The target was an HxlR family transcriptional regulator from Actinomycetes.

Target sequence: MDGSKIPDTSCSIHRTLGVLGERWTFLILREALGGATRFAEFRDALDVAPNLLTDRLNTLVEYGVMTREPYQEPGRRQRFSYHLTPAGRELQIVLGALLQWGDKWLPRPDGPSVLLRSDSDAPLHVAFLDPEGQEIAPEEVNAIRTAAYGL

Starting minibinder: MSEEEYLANQRDNELDVLGDLFEGKIDPDNPQDRAEFAAAVRAIAREIAGDRQLARAFLAGVLRDYPDYLSEEAREEFREAARRL

Structure prediction before any mutation:
């Protein structure tokens, strides 16, 4: 793709930031995970300039996070809606981590505005799990370089 | 994406706002409903006025796709606004 936002780097975080590292992108994803599909819904939920919103949505479609789908009711103008792909829905846990961090380190006096709950109303948090499903403290996590590092 | 495709997507997104708010939800023969539609057109046009090419394309799209939602006075207003851009 001409003008690719994906840098030529072995670093997966750096490549991810090419798609997700711009202002408003995570807030658009928050609205989409909450069911927004229409441009007007994103625009009304986010106080963002319309050209910037269109640009962000175009990037998310271009890199497979969302699709842009035409729809048309009989006798009416063709319109478009935006939908998360499976790749886009996998970003839900990334948003959960952002929320958790923000609640802890950037708290508001009235407390968290959103709580993460399971279908059975159990409280949830985001954590590293080992292969047996045990939570591992962040200070015990190790990042190990592979042979692909720097390629 | 070409500059032309980018402009068309921006225009279409603004027109979709009008479609979402008004199609199937108002009576185009009702003068008060037409006035509400025209007010929404003006609000969007003001918001995007800093991009004259987009504002012109939007107003042209409104006149093309929603003429029955406008009084004759509003249609002439928007034609003149588009000419000034």
């Amino acid at each position: 793709m001409d003008g690719s936002k994906i840098p030529d780097t072995s670093c997966s975080i750096h490549r991810t930031l090419g798609v997700l590292g711009e202002r408003w992108t995570f807030l658009i994803l928050r609205e989409a995970l909450g069911g927004a599909t229409r441009f007007a819904e994103f625009r009304d939920a986010l106080d963002v300039a319309p050209n910037l919103l269109t640009d962000r949505l175009n990037t998310l479609v271009e890199y497979g996070v969302m699709t842009r789908e035409p729809y048309q009711e009989p006798g009416r103008r063709q319109r478009f809606s935006y939908h998360l792909t499976p790749a886009g829905r996998e970003l839900q846990i990334v948003l959960g981590a952002l929320l958790q961090w923000g609640d802890k380190w950037l708290p508001r006096p009235d407390g968290p505005s959103v709580l993460l709950r399971s279908d059975s109303d159990a409280p949830l948090h985001v954590a590293f799990l080992d292969p047996e499903g045990q939570e591992i403290a962040p200070e015990e996590v190790n990042a190990i370089r592979t042979a692909a590092y720097g390629l | 994406m070409s500059e032309e495709e980018y402009l068309a997507n921006q225009r279409d997104n603004e027109l979709d706002v009008l479609g979402d708010l008004f199609e199937g939800k108002i009576d185009p023969d009702n003068p008060q409903d037409r006035a509400e539609f025209a007010a929404a057109v003006r609000a969007i046009a003001r918001e995007i006025a800093g991009d004259r090419q987009l504002a012109r394309a939007f107003l042209a799209g409104v006149l093309r796709d929603y003429p029955d939602y406008l009084s004759e006075e509003a249609r002439e207003e928007f034609r003149e606004a588009a000419r000034r851009l």

All structures and binding effects here were computed rather than measured, and could be mistaken.

## Trial 1

Predicted affinity fell sharply when the binder took M to S at position 1, V to I at 17 and E to Y at 47. Originally, M1 touched target N58, V17 sat against target F39 and A40, and E47 formed a salt bridge with target R43. The variant had no reliable placement, leaving the cause unclear, and the starting design remained the incumbent.

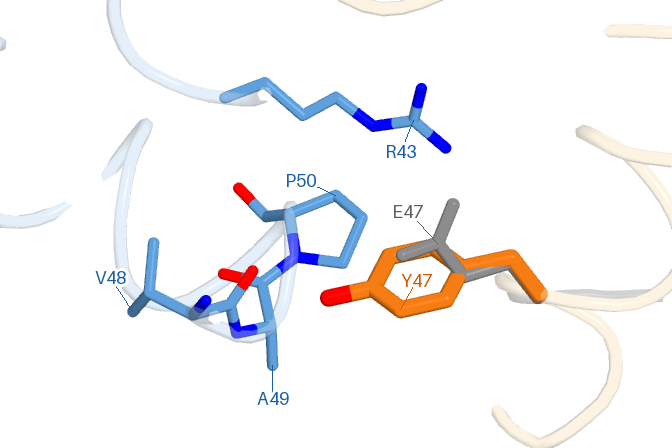
E to Y at position 47, overlaid on the earlier pose, with the old side chain gray, the new one orange, and target R43, V48, A49 and P50 blue. Only one of the repeated predictions is pictured each time, with dashes for its possible hydrogen bonds; some don't hold up in repeat predictions, and the text doesn't count them.

## Trial 2

All told, the variant with E to Q at position 14 and L to F at 15 was predicted to bind more weakly. In the binder's first helix, E14 had paired with target R43 while L15 leaned on target R77. The new complex was too uncertain to explain the decline.

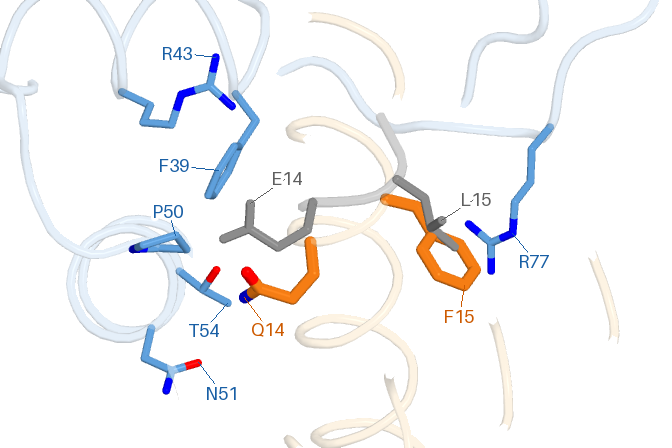
E to Q at position 14 and L to F at 15, with target R43, P50 and R77.

## Trial 3

This trial tried N to Y at position 13, V to F at 17 and E to Y at 47; modelled binding dropped steeply. Binder N13 had rested on target F39 and hydrogen-bonded to target T54 and Y82. Aromatic rings at 13 and 17 may have crowded that patch, though no dependable pose emerged.

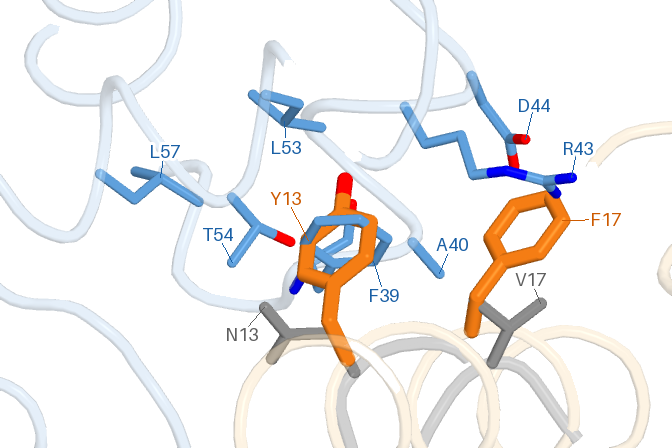
N to Y at position 13 and V to F at 17, overlaid on the earlier pose beside target F39, A40 and T54.

## Trial 4

When E to L at position 14 and D to E at 20 were introduced, predicted binding improved, and both were carried forward. L14 gave up the salt bridge to target R43 but stayed against target P50, whose nonpolar ring plausibly suited leucine. The longer E20 lay along target R38 and R79, keeping its salt bridge only to R38, while binder E23 picked up R79. Either substitution could have driven the gain.

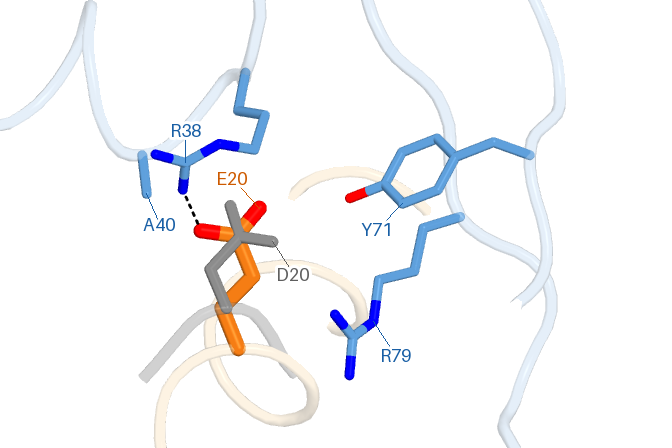
D to E at position 20, with target R38, A40, Y71 and R79.

## Trial 5

N to G at position 9 with E to Q at 47 greatly weakened predicted binding. G9 lost the hydrogen bonds to target N58 and R68, and Q47 stayed on target P50 without the salt bridge to target R43. Glycine also tends to destabilize helices, which may have added to the cost.

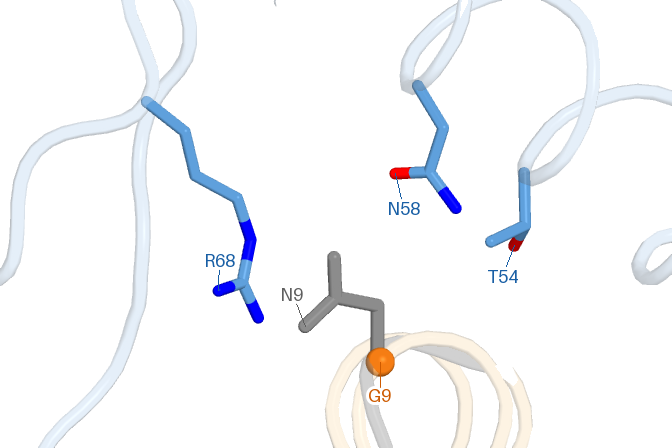
N to G at position 9, with target T54, N58 and R68.

## Trial 6

Predicted affinity went far down with M to R at position 1 and N to L at 13. No trustworthy pose was found. Leucine is close to asparagine in size but cannot make its hydrogen bonds to target T54 and Y82, so polarity may have mattered, although R1 could also have contributed.

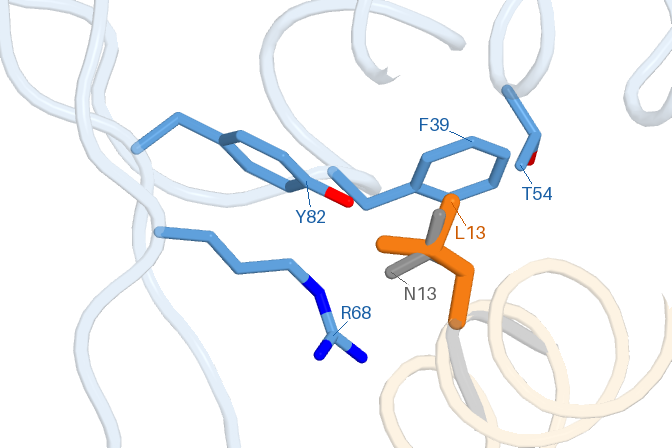
N to L at position 13, overlaid on the earlier pose near target F39, T54 and Y82.

## Trial 7

Overall, the variant with Q to V at position 10 and D to E at 65 was predicted to bind more strongly, and it became the incumbent. Where Q10 had touched target T54, V10 also met target P50 and N51, suggesting a snugger fit for a compact nonpolar group. E65 stayed against target R77 but lost its salt bridge.

Elsewhere, binder E20 gained a hydrogen bond to target Y71 and a salt bridge to target R79, and binder D51 bonded to target N51. Binder N9 lost its hydrogen bonds, so the gain came amid a wider rearrangement.

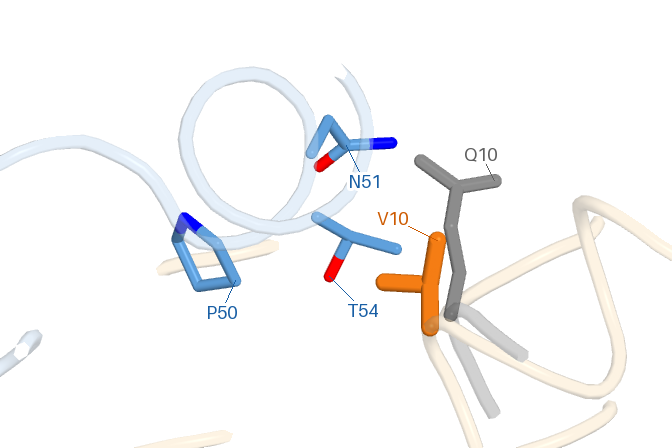
Q to V at position 10, with target P50, N51 and T54.

## Trial 8

Next came N to F at position 13 and D to W at 16; modelled binding plunged. Binder D16 had paired with target R77 and hydrogen-bonded to the backbone of target F80. Bulky rings probably suited neither this polar site nor that of binder N13, but the variant could not be placed with confidence.

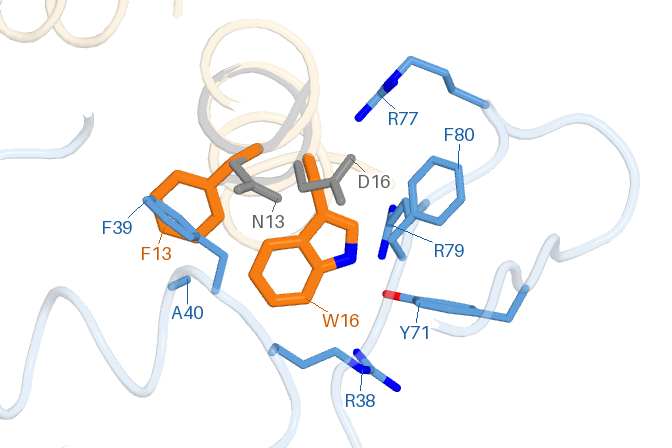
D to W at position 16 and N to F at 13, overlaid on the earlier pose by target F39, R77, R79 and F80.

## Trial 9

When D to R at position 16 and E to W at 65 entered the incumbent, predicted binding was severely weakened. Both acids had contacted target R77. The pose was unresolved, but a positive charge beside target R77 and R79 would likely have been repelled.

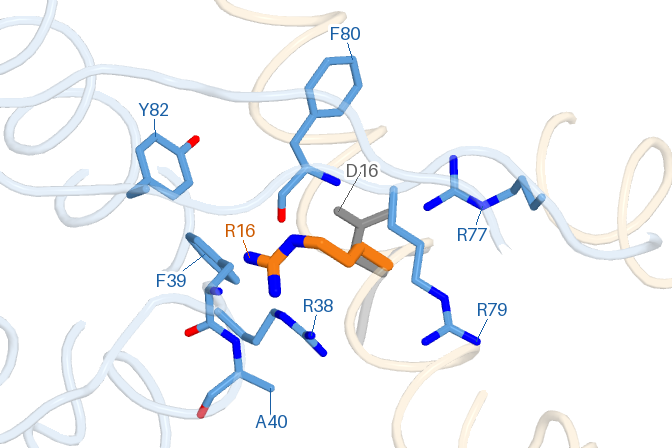
D to R at position 16, overlaid on the earlier pose near target R77, R79 and F80.

## Trial 10

L to Q at position 15 with D to N at 16 cut predicted binding heavily. Q15 no longer held against target R77. N16 still touched target R79 but lost the links to target R77 and the F80 backbone, and new bonds from binder E23 and E65 to R77 did not compensate. Since asparagine nearly matches aspartate in shape, charge probably mattered here.

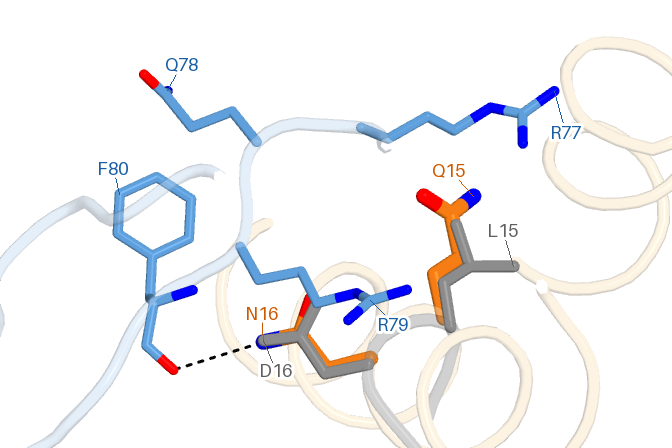
D to N at position 16 and L to Q at 15, with target R77 through F80.

## Trial 11

Predicted affinity sank markedly with V to T at position 10 and V to W at 17. The more polar T10 kept target T54 but let go of P50 and N51, and binder D51 lost its hydrogen bond. W17 reached target R43 as well as F39 and A40, yet its bulk may have shifted the helix.

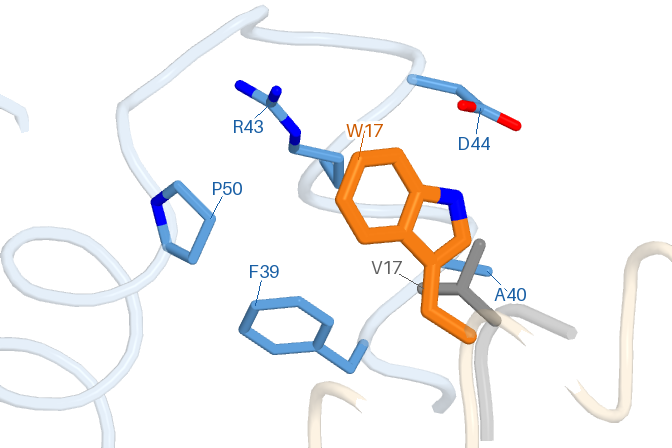
V to W at position 17, with target F39, A40 and R43.

## Trial 12

Taken together, Y to R at position 6, N to Q at 9 and E to D at 20 gave stronger predicted binding and a new incumbent. Y6 had rested on target D55 and bonded to the target's N51 backbone, whereas R6 formed a salt bridge with D55. N9 had only grazed the surface, but the longer Q9 lay against target T54 and R68 and hydrogen-bonded to N58.

The restored D20 lost the bond to target Y71 but still paired with target R38 and R79. Charge matching at 6 and extra reach at 9 plausibly helped, though neither was isolated.

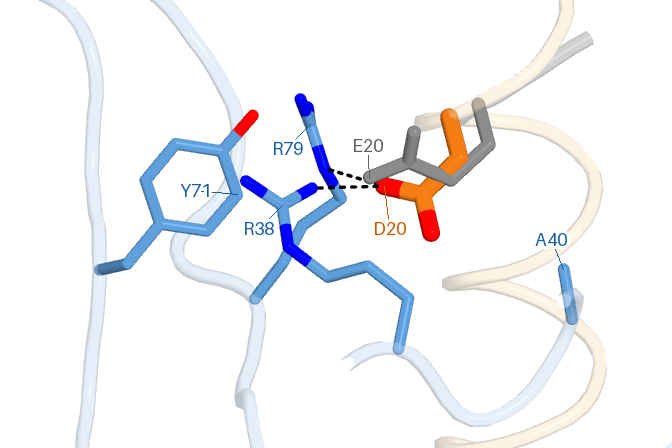
E to D at position 20, with target R38, Y71 and R79.

## Trial 13

This trial combined N to P at position 13, E to A at 47 and E to D at 65; computed binding fell drastically. No credible pose remained. Proline probably distorted the first helix besides removing the hydrogen bonds of binder N13, and alanine could not pair with target R43.

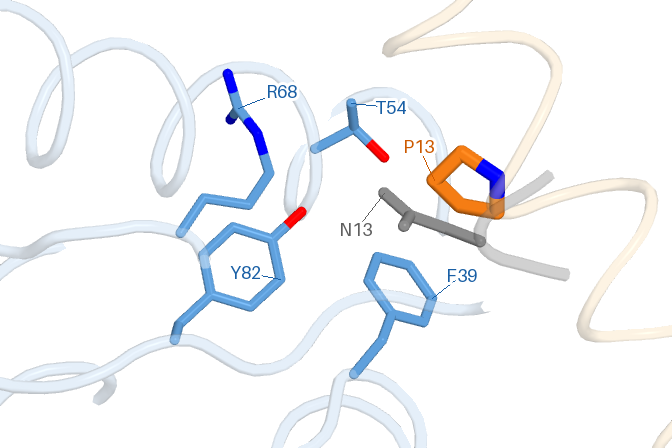
N to P at position 13, with target F39, T54 and Y82.

## Trial 14

When D to Q at position 12 and V to F at 17 were introduced, predicted binding was much weakened. Q12 traded a salt bridge and backbone hydrogen bond with target R77 for contact with target F80. F17 touched target A40 and R43 but left F39. Lost charge, excess bulk or both could have been responsible.

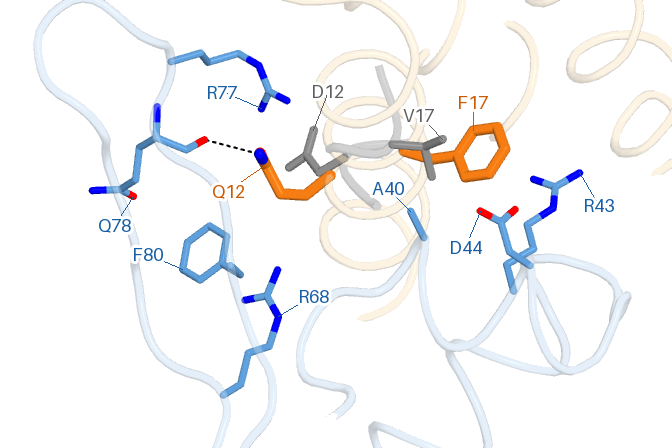
V to F at position 17 and D to Q at 12, with target A40, R43, R77 and F80.

## Trial 15

R to Y at position 6, Q to R at 9 and E to D at 65 had essentially no effect on predicted binding, so the incumbent stayed. Y6 exchanged its salt bridge for contact with target D55 and N58 and a bond to the N51 backbone. R9 kept glutamine's contacts but brought positive charge near target R68, while D65 regained a salt bridge to target R77. Gains and losses may have cancelled.

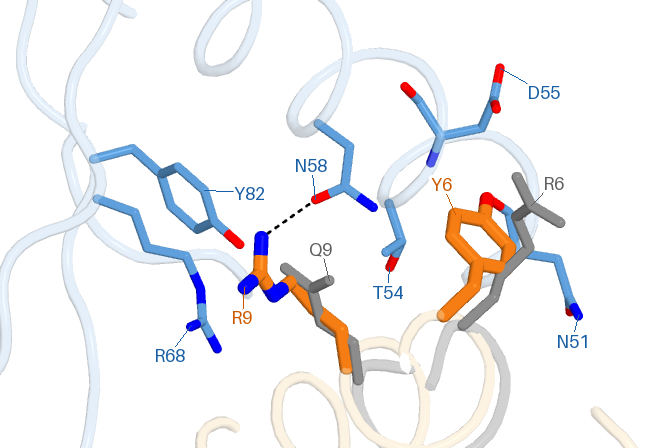
Q to R at position 9 and R to Y at 6, with target N51, D55, N58 and R68.

## Trial 16

Predicted affinity went down sharply with M to Q at position 1, L to F at 14 and E to D at 65. Q1, like M1, only brushed target N58, and D65 paired with target R77. F14 added contact with target R43, but binder N13 lost its bond to target Y82, and binder Q9 and E47 slipped off target R68 and P50, respectively. The larger ring may have pried its neighbours away.

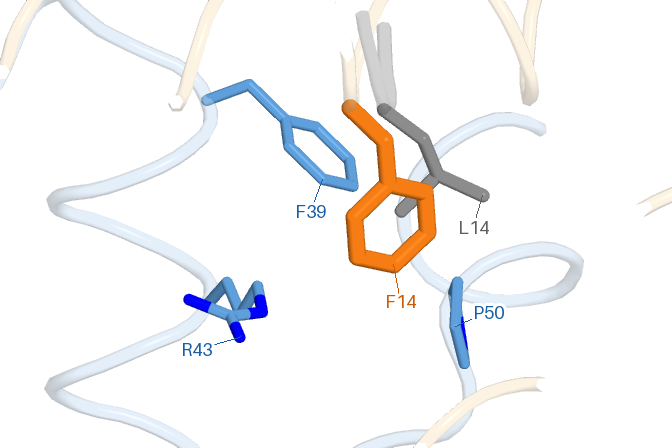
L to F at position 14, with target F39, R43 and P50.

## Trial 17

All told, the variant with Q to T at position 9, N to L at 13 and D to E at 16 was predicted to bind far more weakly. The replaced residues had hydrogen-bonded to target N58, T54, Y82 and the F80 backbone. Keeping the charge at 16 was not enough in this combination, and the uncertain pose revealed nothing further.

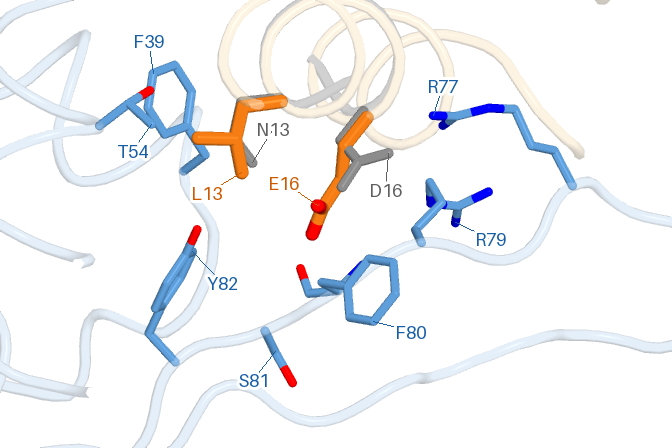
D to E at position 16 and N to L at 13, overlaid on the earlier pose near target T54, R77, F80 and Y82.

## Trial 18

This trial tried L to Y at position 15 and I to L at 48; modelled binding dropped a long way. L48 preserved the contact with target P50, but Y15 scarcely reached target R77, and binder E23 and E65 came off target R76 and R77. Tyrosine may have fitted poorly against that loop.

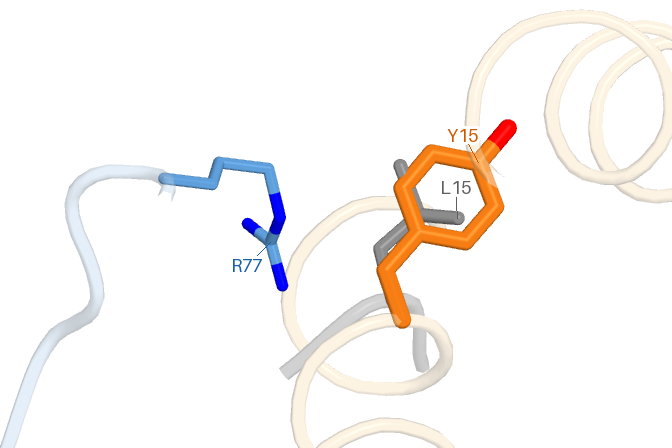
L to Y at position 15, with target R77.

## The best design and what the predictions favored

The incumbent from trial 12 finished best, with a confidently modelled interface and far stronger predicted binding than the start. It carried Y to R at position 6, N to Q at 9, Q to V at 10, E to L at 14 and D to E at 65.

Final sequence: MSEEERLAQVRDNLLDVLGDLFEGKIDPDNPQDRAEFAAAVRAIAREIAGDRQLARAFLAGVLREYPDYLSEEAREEFREAARRL

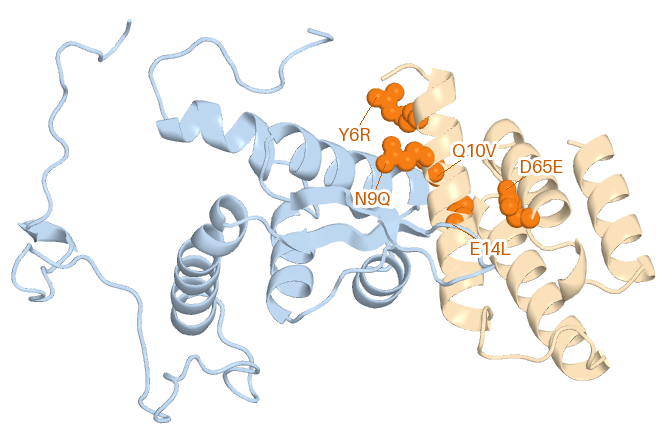
The final complex, with the target pale blue, the binder pale orange and side chains that differ from the start as orange spheres.

Substitutions always came in groups, so individual preferences remained inferences. The predictions favored a first helix carrying most of the interface, with acids at binder positions 12, 16 and 20 facing target R77, R79 and R38, and asparagine at 13 bonding to target T54 and Y82. Moderately sized aliphatic residues suited the nonpolar contacts: V10 and L14 on target P50, L15 along target R77, and V17 on target F39 and A40. Binder E47 added support from the second helix by pairing with target R43.

Positions 6, 9 and 65 looked more tolerant, accepting arginine or tyrosine, a long polar side chain, and either acid, respectively. The predictions disfavored combinations that replaced binder N13 or D16, removed the acid at 12 or 47, put aromatic rings at 13 through 17, or placed glycine or proline within the first helix.